Designing a minibinder against a rhamnogalacturonan lyase domain-containing protein

Target, from Dermacoccaceae (possibly a single domain of the protein): MALAPPHRAPVTLPARASGDLRRIRVTWEQPDLLDVASYRVHGQHVRRSPAARLRPAEHNLMAEVDTPVYAQHDLSPHGERWEYLVVAVDAHGEPCASSEPVEATSTTSVTVTGTPVATVGSFNGRGHELALSPSGFARYQSVFPADVDFTHGRDRPDTAWSYLQPGPDDAWAGRRSHRFRLRFWLDDVPTDDLDLAVWLTDRHPVRAGAAGLTVNGAVIDPLIFADEVEAAPLAAPAVPGRGAGPAYLERPVSRALFRRGENVIEIAKEQGSWIAYDALGVFARRA

Starting binder, 64 residues: MSELEEEFDELFEYETERAKDPDEYEEIKEDAKQVAKDHPELKDLADEKLEELDELIEEAEEEE

Here is the predicted structure of the unmutated complex.
């Protein structure tokens, strides 16, 4: 059936793809003059060149969404190269607009490129190594009444780092800021900036918010957990029992903030509701 | 329903929807028991959840 021409020429959707840590985000412009019912996002992993030409097909359909955003998650921390094509579909199920193919490569994690200095948990997509995992909401206040103060090399993750960090929006955790501290030793002042990695397995679906960061008392840019991404909700309200999903946050931390001896990184959940950890760590850059 | 009661009800719903097997339902039962211990005013909520979880465990075990 390769013979049937479209009744009208497809409108081009301006689309772009942007690679991030373990994620690629695809965005496009919603057409003003078309009655679009949904968008179909097609994709393929580009392992070598030349890649096969990407064309819409059932086998390469990644998602159908009703907003002009899609994100592919859980990509390898080594980085993955992907190509995407977005097709707008009308109420009759007919294609009415299409993007050009767009391509991005997800970023390589500091957990791959760096050398661990201090870690809590394992960067494996699960929080099994952490205290209270997997169902510890109700027990948080009794087990961690003073929140977390973890010394790397001495404390055990399964007793001393709660997989949950609540925020001030959480009545079940006292409606206060909650501060988690990671203490670690450095034999010498770092010769280069260090990298902080914070991997979450899940977040509150609406109010994940943000956490303040300090290193040895110096305030640096916060961690932002608010959902920015893949979807405005489909035309339905938030589904009970579903979180906003994982998040992978990594950033350099200036070497000037560290000292010989004990160092302290504090994650202060001063806004919003709970986050759930996979792992976190401080990594040195390889020469 | 108090704000705290509403939040725990939502948390139990969240945990229950994500649970995959009877062992995970048993862990949620431990959460419910802890709620009743720490918040005696929520005992009725906790007891209701324990009954719900017992039913879910029974259903899951019938499916082998």
């Amino acid at each position: 059936m390769a013979l049937a021409p479209p009744h009208r020429a497809p409108v081009t959707l301006p689309a772009r793809a942007s690679g991030d840590l373990r994620r690629i985000r695809v965005t496009w412009e919603q057409p003003d003059l078309l009655d679009v019912a949904s968008y179909r996002v097609h994709g393929q992993h580009v392992r070598r060149s030349p890649a096969a030409r990407l064309r819409p097909a059932e086998h390469n359909l990644m998602a159908e969404v009703d907003t002009p955003v899609y994100a592919q998650h859980d990509l390898s921390p080594h980085g993955e190269r992907w190509e995407y094509l977005v097709v707008a579909v009308d109420a009759h199920g007919e294609p009415c607009a299409s993007s050009e193919p767009v391509e991005a490569t997800s970023t390589t994690s500091v957990t791959v490129t760096g050398t661990p200095v201090a870690t809590v948990g394992s960067f494996n997509g699960r929080g099994h190594e952490l205290a209270l995992s997997p169902s510890g909401f109700a027990r948080y206040q009794s087990v961690f009444p003073a929140d977390v103060d973890f010394t790397h090399g001495r404390d055990r993750p399964d007793t001393a780092w709660s997989y949950l960090q609540p925020g001030p929006d959480d009545a079940w955790a006292g409606r206060r800021s909650h501060r988690f501290r990671l203490r670690f030793w450095l034999d010498d002042v770092p010769t280069d900036d260090l990298d902080l990695a914070v991997w979450l397995t899940d977040r509150h679906p609406v109010r994940a918010g943000a956490a303040g960061l300090t290193v040895n008392g110096a305030v640096i840019d916060p961690l932002i957990f608010a959902d920015e991404v893949e979807a405005a909700p489909l035309a339905a309200p938030a589904v009970p029992g579903r979180g906003a999903g994982p998040a992978y946050l990594e950033r350099p931390v200036s070497r000037a903030l560290f000292r010989r001896g004990e160092n302290v990184i504090e994650i202060a959940k001063e806004q919003g509701s709970w986050i759930a950890y996979d792992a976190l760590g401080v990594f040195a850059r390889r020469a | 329903m108090s704000e705290l009661e509403e939040e725990f009800d939502e948390l139990f719903e969240y945990e229950t929807e994500r649970a995959k097997d009877p062992d995970e339902y048993e862990e949620i039962k431990e959460d419910a028991k802890q709620v009743a211990k720490d918040h005696p005013e929520l005992k009725d909520l906790a007891d209701e959840k324990l009954e719900e979880l017992d039913e879910l465990i029974e259903e899951a075990e019938e499916e082998e």

The target site consists mostly of loops, plus a helical stretch carrying F137, A138 and R139. It offers the aromatic surfaces of F137, W172 and W274 among charged residues such as D170, R175, D202 and R242. The binder meets it mainly through helix 1, with a smaller contribution from helix 2.

All structures and binding changes here are computed, not measured. Each variant is compared with the reference, the best design so far, which is initially the starting binder. Substitutions are always in the binder.

1. Binder R18, in helix 1, forms a salt bridge with target D202, while E27, in helix 2, grazes target P134 and S135. What does R18Y/E27W do?

Prediction: The pair is computed to be strongly unfavorable, and the binder can no longer be placed reliably. Losing the salt bridge or having to fit two aromatic rings could be responsible, but the substitutions cannot be judged separately.

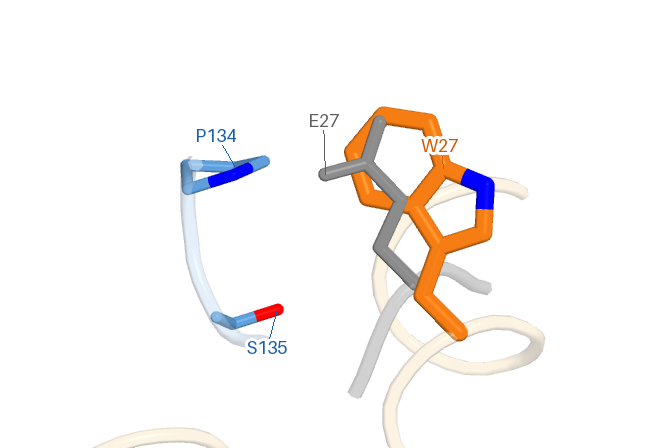
E27W near target P134 and S135, with the old side chain in gray, the new one in orange and target residues in blue. Dashes in these pictures mark polar contacts in a single prediction; the description keeps to bonds found in a majority of the models.

2. In helix 2, binder D31 rests against target A138 and pairs with the charge of R139. How does D31Y fare?

Prediction: This substitution alone is predicted to be severely damaging, leaving no dependable model of the complex. Tyrosine removes the charge and adds considerable bulk, and a plausible inference is that its ring does not fit beside the target helix.

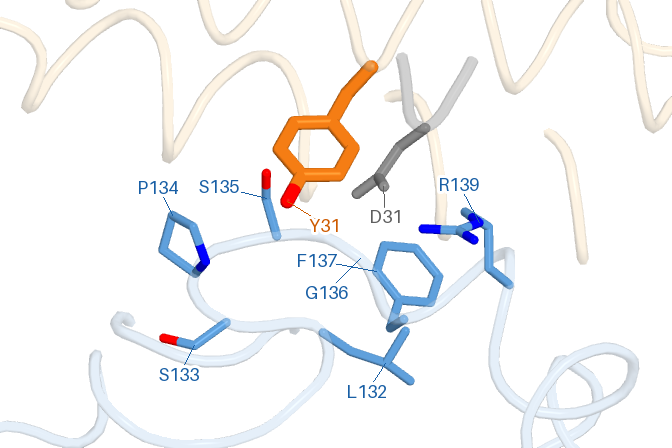
D31Y with the target segment from L132 to F137, and R139.

3. Binder E7, in helix 1, lies against target D170, A171 and W172, hydrogen bonds to the backbone of the latter two, and forms a salt bridge with R175. Binder R18 pairs with target D202. What follows from E7P/R18E?

Prediction: The variant is computed to be unfavorable, and its binding geometry is uncertain. Proline cannot make the glutamate's hydrogen bonds and may distort the helix, while E18 would bring a negative charge toward target D202. Either could account for the decline.

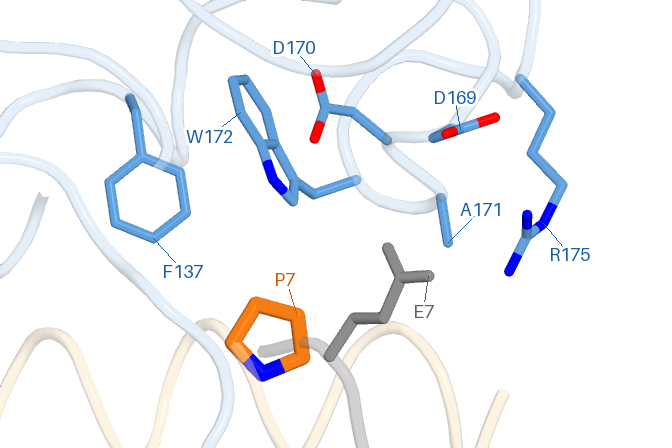
E7P among target F137, D169, D170, A171, W172 and R175.

4. Binder E3 and E7, both in helix 1, form salt bridges with target R175, and E7 also holds the backbone of target A171 and W172. What is the effect of E3P/E7K?

Prediction: Together they are predicted to be damaging, with no trustworthy placement of the binder. Target R175 loses both acidic partners, which is a likely cause, although the proline could also disturb the start of the helix.

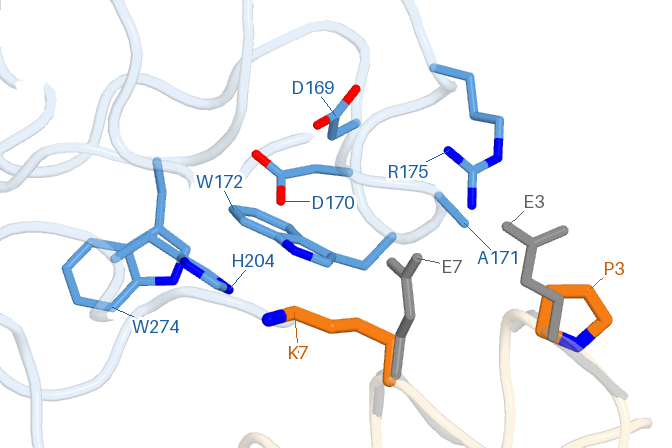
E3P/E7K overlaid on the reference pose, near target D170, A171, W172 and R175.

5. Binder V35, in helix 2, has only a glancing contact with target A138, and R18 has its salt bridge to target D202. How does R18H/V35M compare with the reference?

Prediction: It is computed to be unfavorable, and the model is too uncertain to show new contacts. Histidine, shorter and mostly neutral, is probably a poor partner for D202. However, each replacement of R18 has come with another substitution, so the arginine's own importance is unresolved.

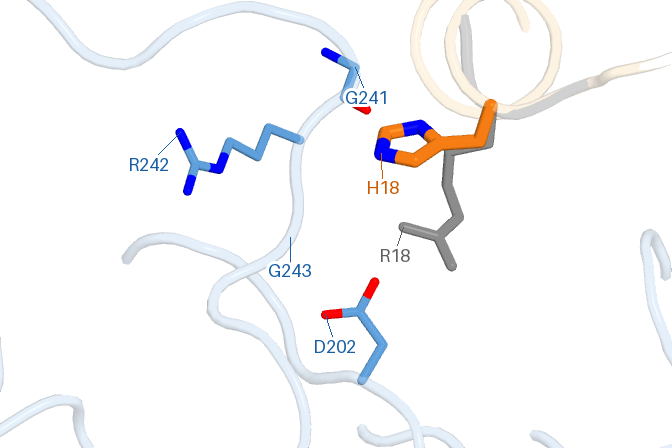
R18H overlaid on the reference pose, beside target D202, G241, R242 and G243.

6. Binder E13, within helix 1, only brushes target P240 and G241. What happens with E13P?

Prediction: Proline here is predicted to be damaging, and no well-defined binding mode emerges. With so little contact to lose, the likely cause is the backbone: proline lacks the amide hydrogen a helix needs and may kink the main binding helix.

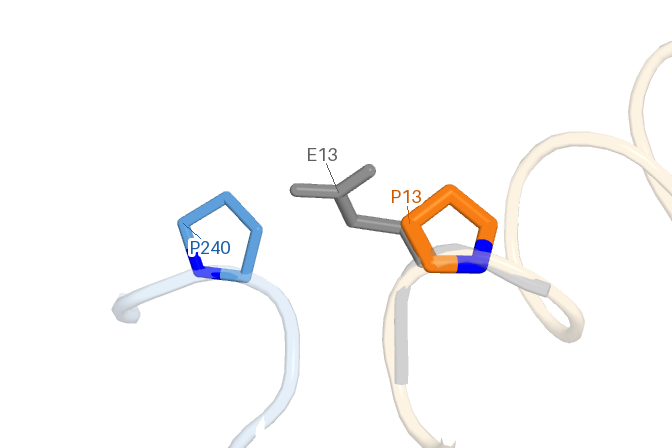
E13P overlaid on the reference pose, next to target P240.

7. Binder Y14, in helix 1, hydrogen bonds to target D202 and packs against G241, R242 and W274. What does Y14V do?

Prediction: The substitution is computed to be favorable and is carried forward as the new reference. V14 keeps only the contact with target R242, but binder E10 gains a salt bridge to R242 and packing against target P237 and V239. The smaller side chain may let the helix settle better against this loop, so that a neighbor's gains outweigh the local losses.

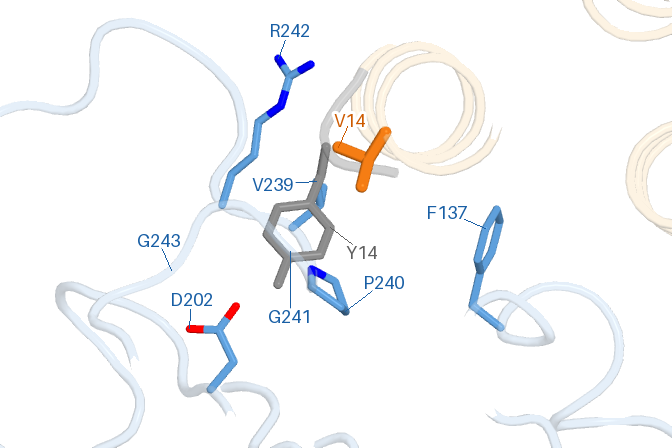
Y14V with target F137, D202 and the loop from V239 to G243.

8. Binder Q34, in helix 2, lightly touches target A138 and S142. How does Q34Y fare?

Prediction: Tyrosine is computed to be unfavorable. It packs against target R139 and S142, but binder E7 and L11 both lose their packing on target W172. The added bulk on helix 2 may lever helix 1 away from a more valuable surface.

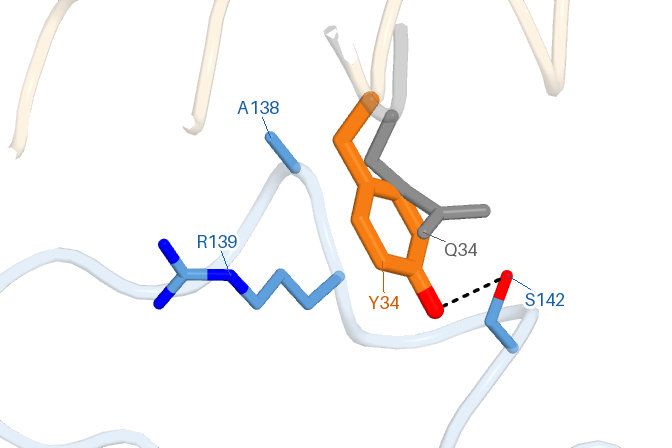
Q34Y beside target A138, R139 and S142.

9. Binder E10, in helix 1, contacts target P237 and V239 and forms a salt bridge with R242. Binder D31 sits against target A138 and pairs with R139. What comes of E10M/D31A?

Prediction: The pair is predicted to be highly advantageous and joins Y14V in the reference. Both salt bridges go and the binder shifts, putting M10 against target H204, P205 and W274, and A31 against target F137. Binder L11 and V14 also reach target W274, and E7 gains packing on target D170. Meanwhile binder F8 leaves target A138, and L11 leaves target V239 and P240. Nonpolar packing on the aromatic residues seems to outweigh the lost charge pairs, though neither substitution can be credited alone. The result also suggests that the trouble with D31Y is its size more than the missing charge.

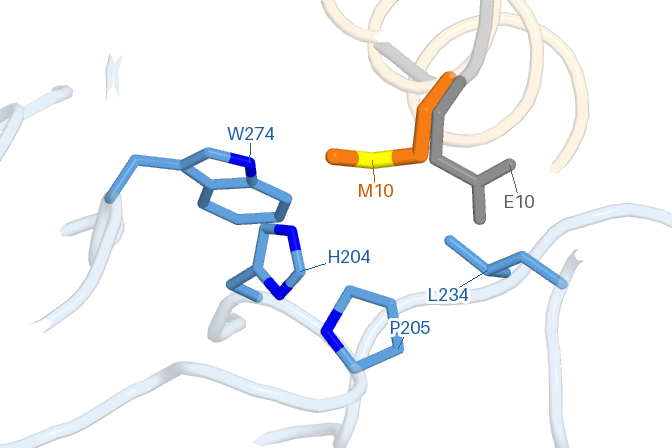
E10M near target H204, P205, L234 and W274, with the earlier binder overlaid on the variant's pose.

10. Binder E24, in helix 2, makes no consistent contact with the target. What is the effect of E24Y?

Prediction: It is computed to be strongly unfavorable. Y24 merely grazes target S135, yet the binder moves. Binder M10 trades target H204 and P205 for V239, and E7 loses its packing on target D170, while binder V14 and V35 gain target G241 and A138, respectively. Displacing M10 may be the main cost, but the tyrosine's own contacts do not explain the movement.

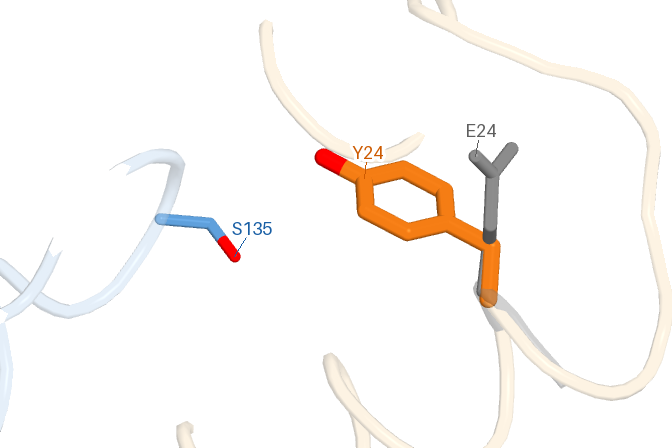
E24Y near target S135, with the earlier binder overlaid on the variant's pose.

11. Binder E17, in helix 1, is just within reach of target G241 and R242. How does E17A compare?

Prediction: Alanine is predicted to be tolerated, with essentially no change, and is not carried forward. A17 only skims target V239. The position probably contributes little to the interface, and alanine suits a helix.

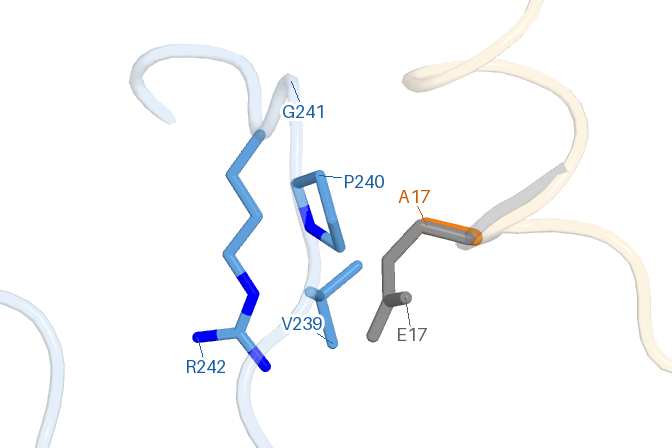
E17A alongside target V239, P240, G241 and R242.

12. In helix 1, binder E13 now rests on target G241, and V14 on target R242 and W274. What does E13R/V14T do?

Prediction: The combination is predicted to be damaging. R13 makes only faint contact with target P240 and G241. T14 keeps W274 and hydrogen bonds to the G241 backbone, but no longer packs on R242. A hydroxyl may suit this spot less well than valine's methyl group, or R13 may be repelled by target R242; the pair does not distinguish between these.

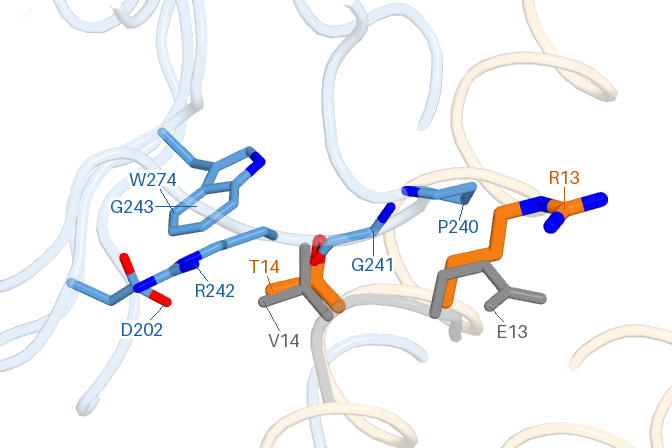
E13R/V14T with target D202, P240, G241, R242, G243 and W274.

13. Binder F8, in helix 1, lies against both F137 and W172 of the target. What happens with F8I?

Prediction: Although it keeps the position hydrophobic, F8I is predicted to be severely damaging. I8 retains W172 but loses F137, and binder M10 comes off target W274. The shorter, branched side chain apparently cannot span two aromatic residues as the phenyl ring does, and packing loosens further along the helix.

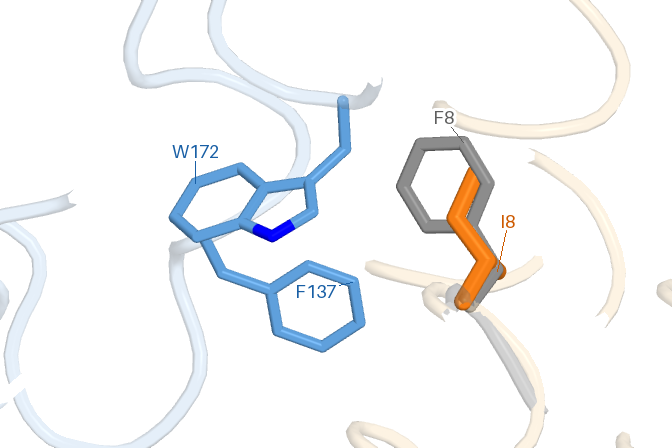
F8I with target F137 and W172.

14. Binder E7 packs against target D170, A171 and W172 and hydrogen bonds to the backbone of A171 and W172, with its charge close to the like charge of D170. How does E7D fare?

Prediction: The shorter acid is computed to be about neutral, so the reference keeps E7. D7 preserves the hydrogen bonds and packing with A171 and W172, and stays near the charge of D170 without packing on it. Binder R18 gains a hydrogen bond to target S135. What seems to matter at position 7 is a carboxylate that reaches the loop backbone.

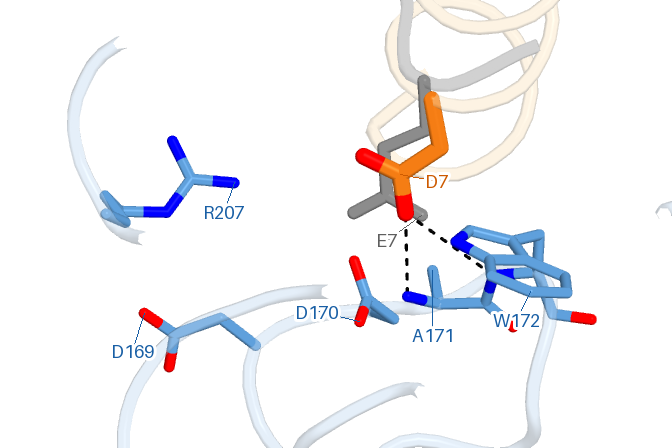
E7D among target D169, D170, A171, W172 and R207.

The best design overall carries E10M/Y14V/D31A. Its interface is modelled with confidence, and its predicted binding is far better than that of the starting binder.

Final sequence: MSELEEEFDMLFEVETERAKDPDEYEEIKEAAKQVAKDHPELKDLADEKLEELDELIEEAEEEE

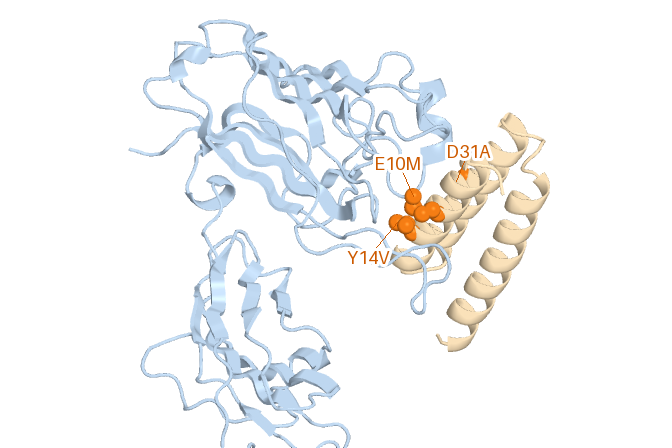
The whole final complex, with the target in pale blue, the binder in pale orange and the E10M/Y14V/D31A side chains as orange spheres.

The predictions favor an unbroken helix 1 that lays a nonpolar face across target F137, W172 and W274. On the binder, F8 spans F137 and W172 and appears to need its ring, L11 touches all three, and L4 and F12 add packing on W172 and F137, respectively. Compact valine is preferred to tyrosine at position 14. Methionine at 10, reaching target H204, P205 and W274, is favored jointly with a small alanine at 31.

Around this core, the favored design keeps an acid of either length at binder position 7 for the backbone of target A171 and W172. Binder E3 pairs with target R175, E15 hydrogen bonds to target S135 and Y163, and R18 to the backbone of target P134, though their separate contributions are untested. The predictions argue against proline within helix 1 and against tyrosine at positions 24, 31 and 34 of helix 2. Charge reversals at 7, 13 and 18 also look risky, but each is seen only alongside another substitution.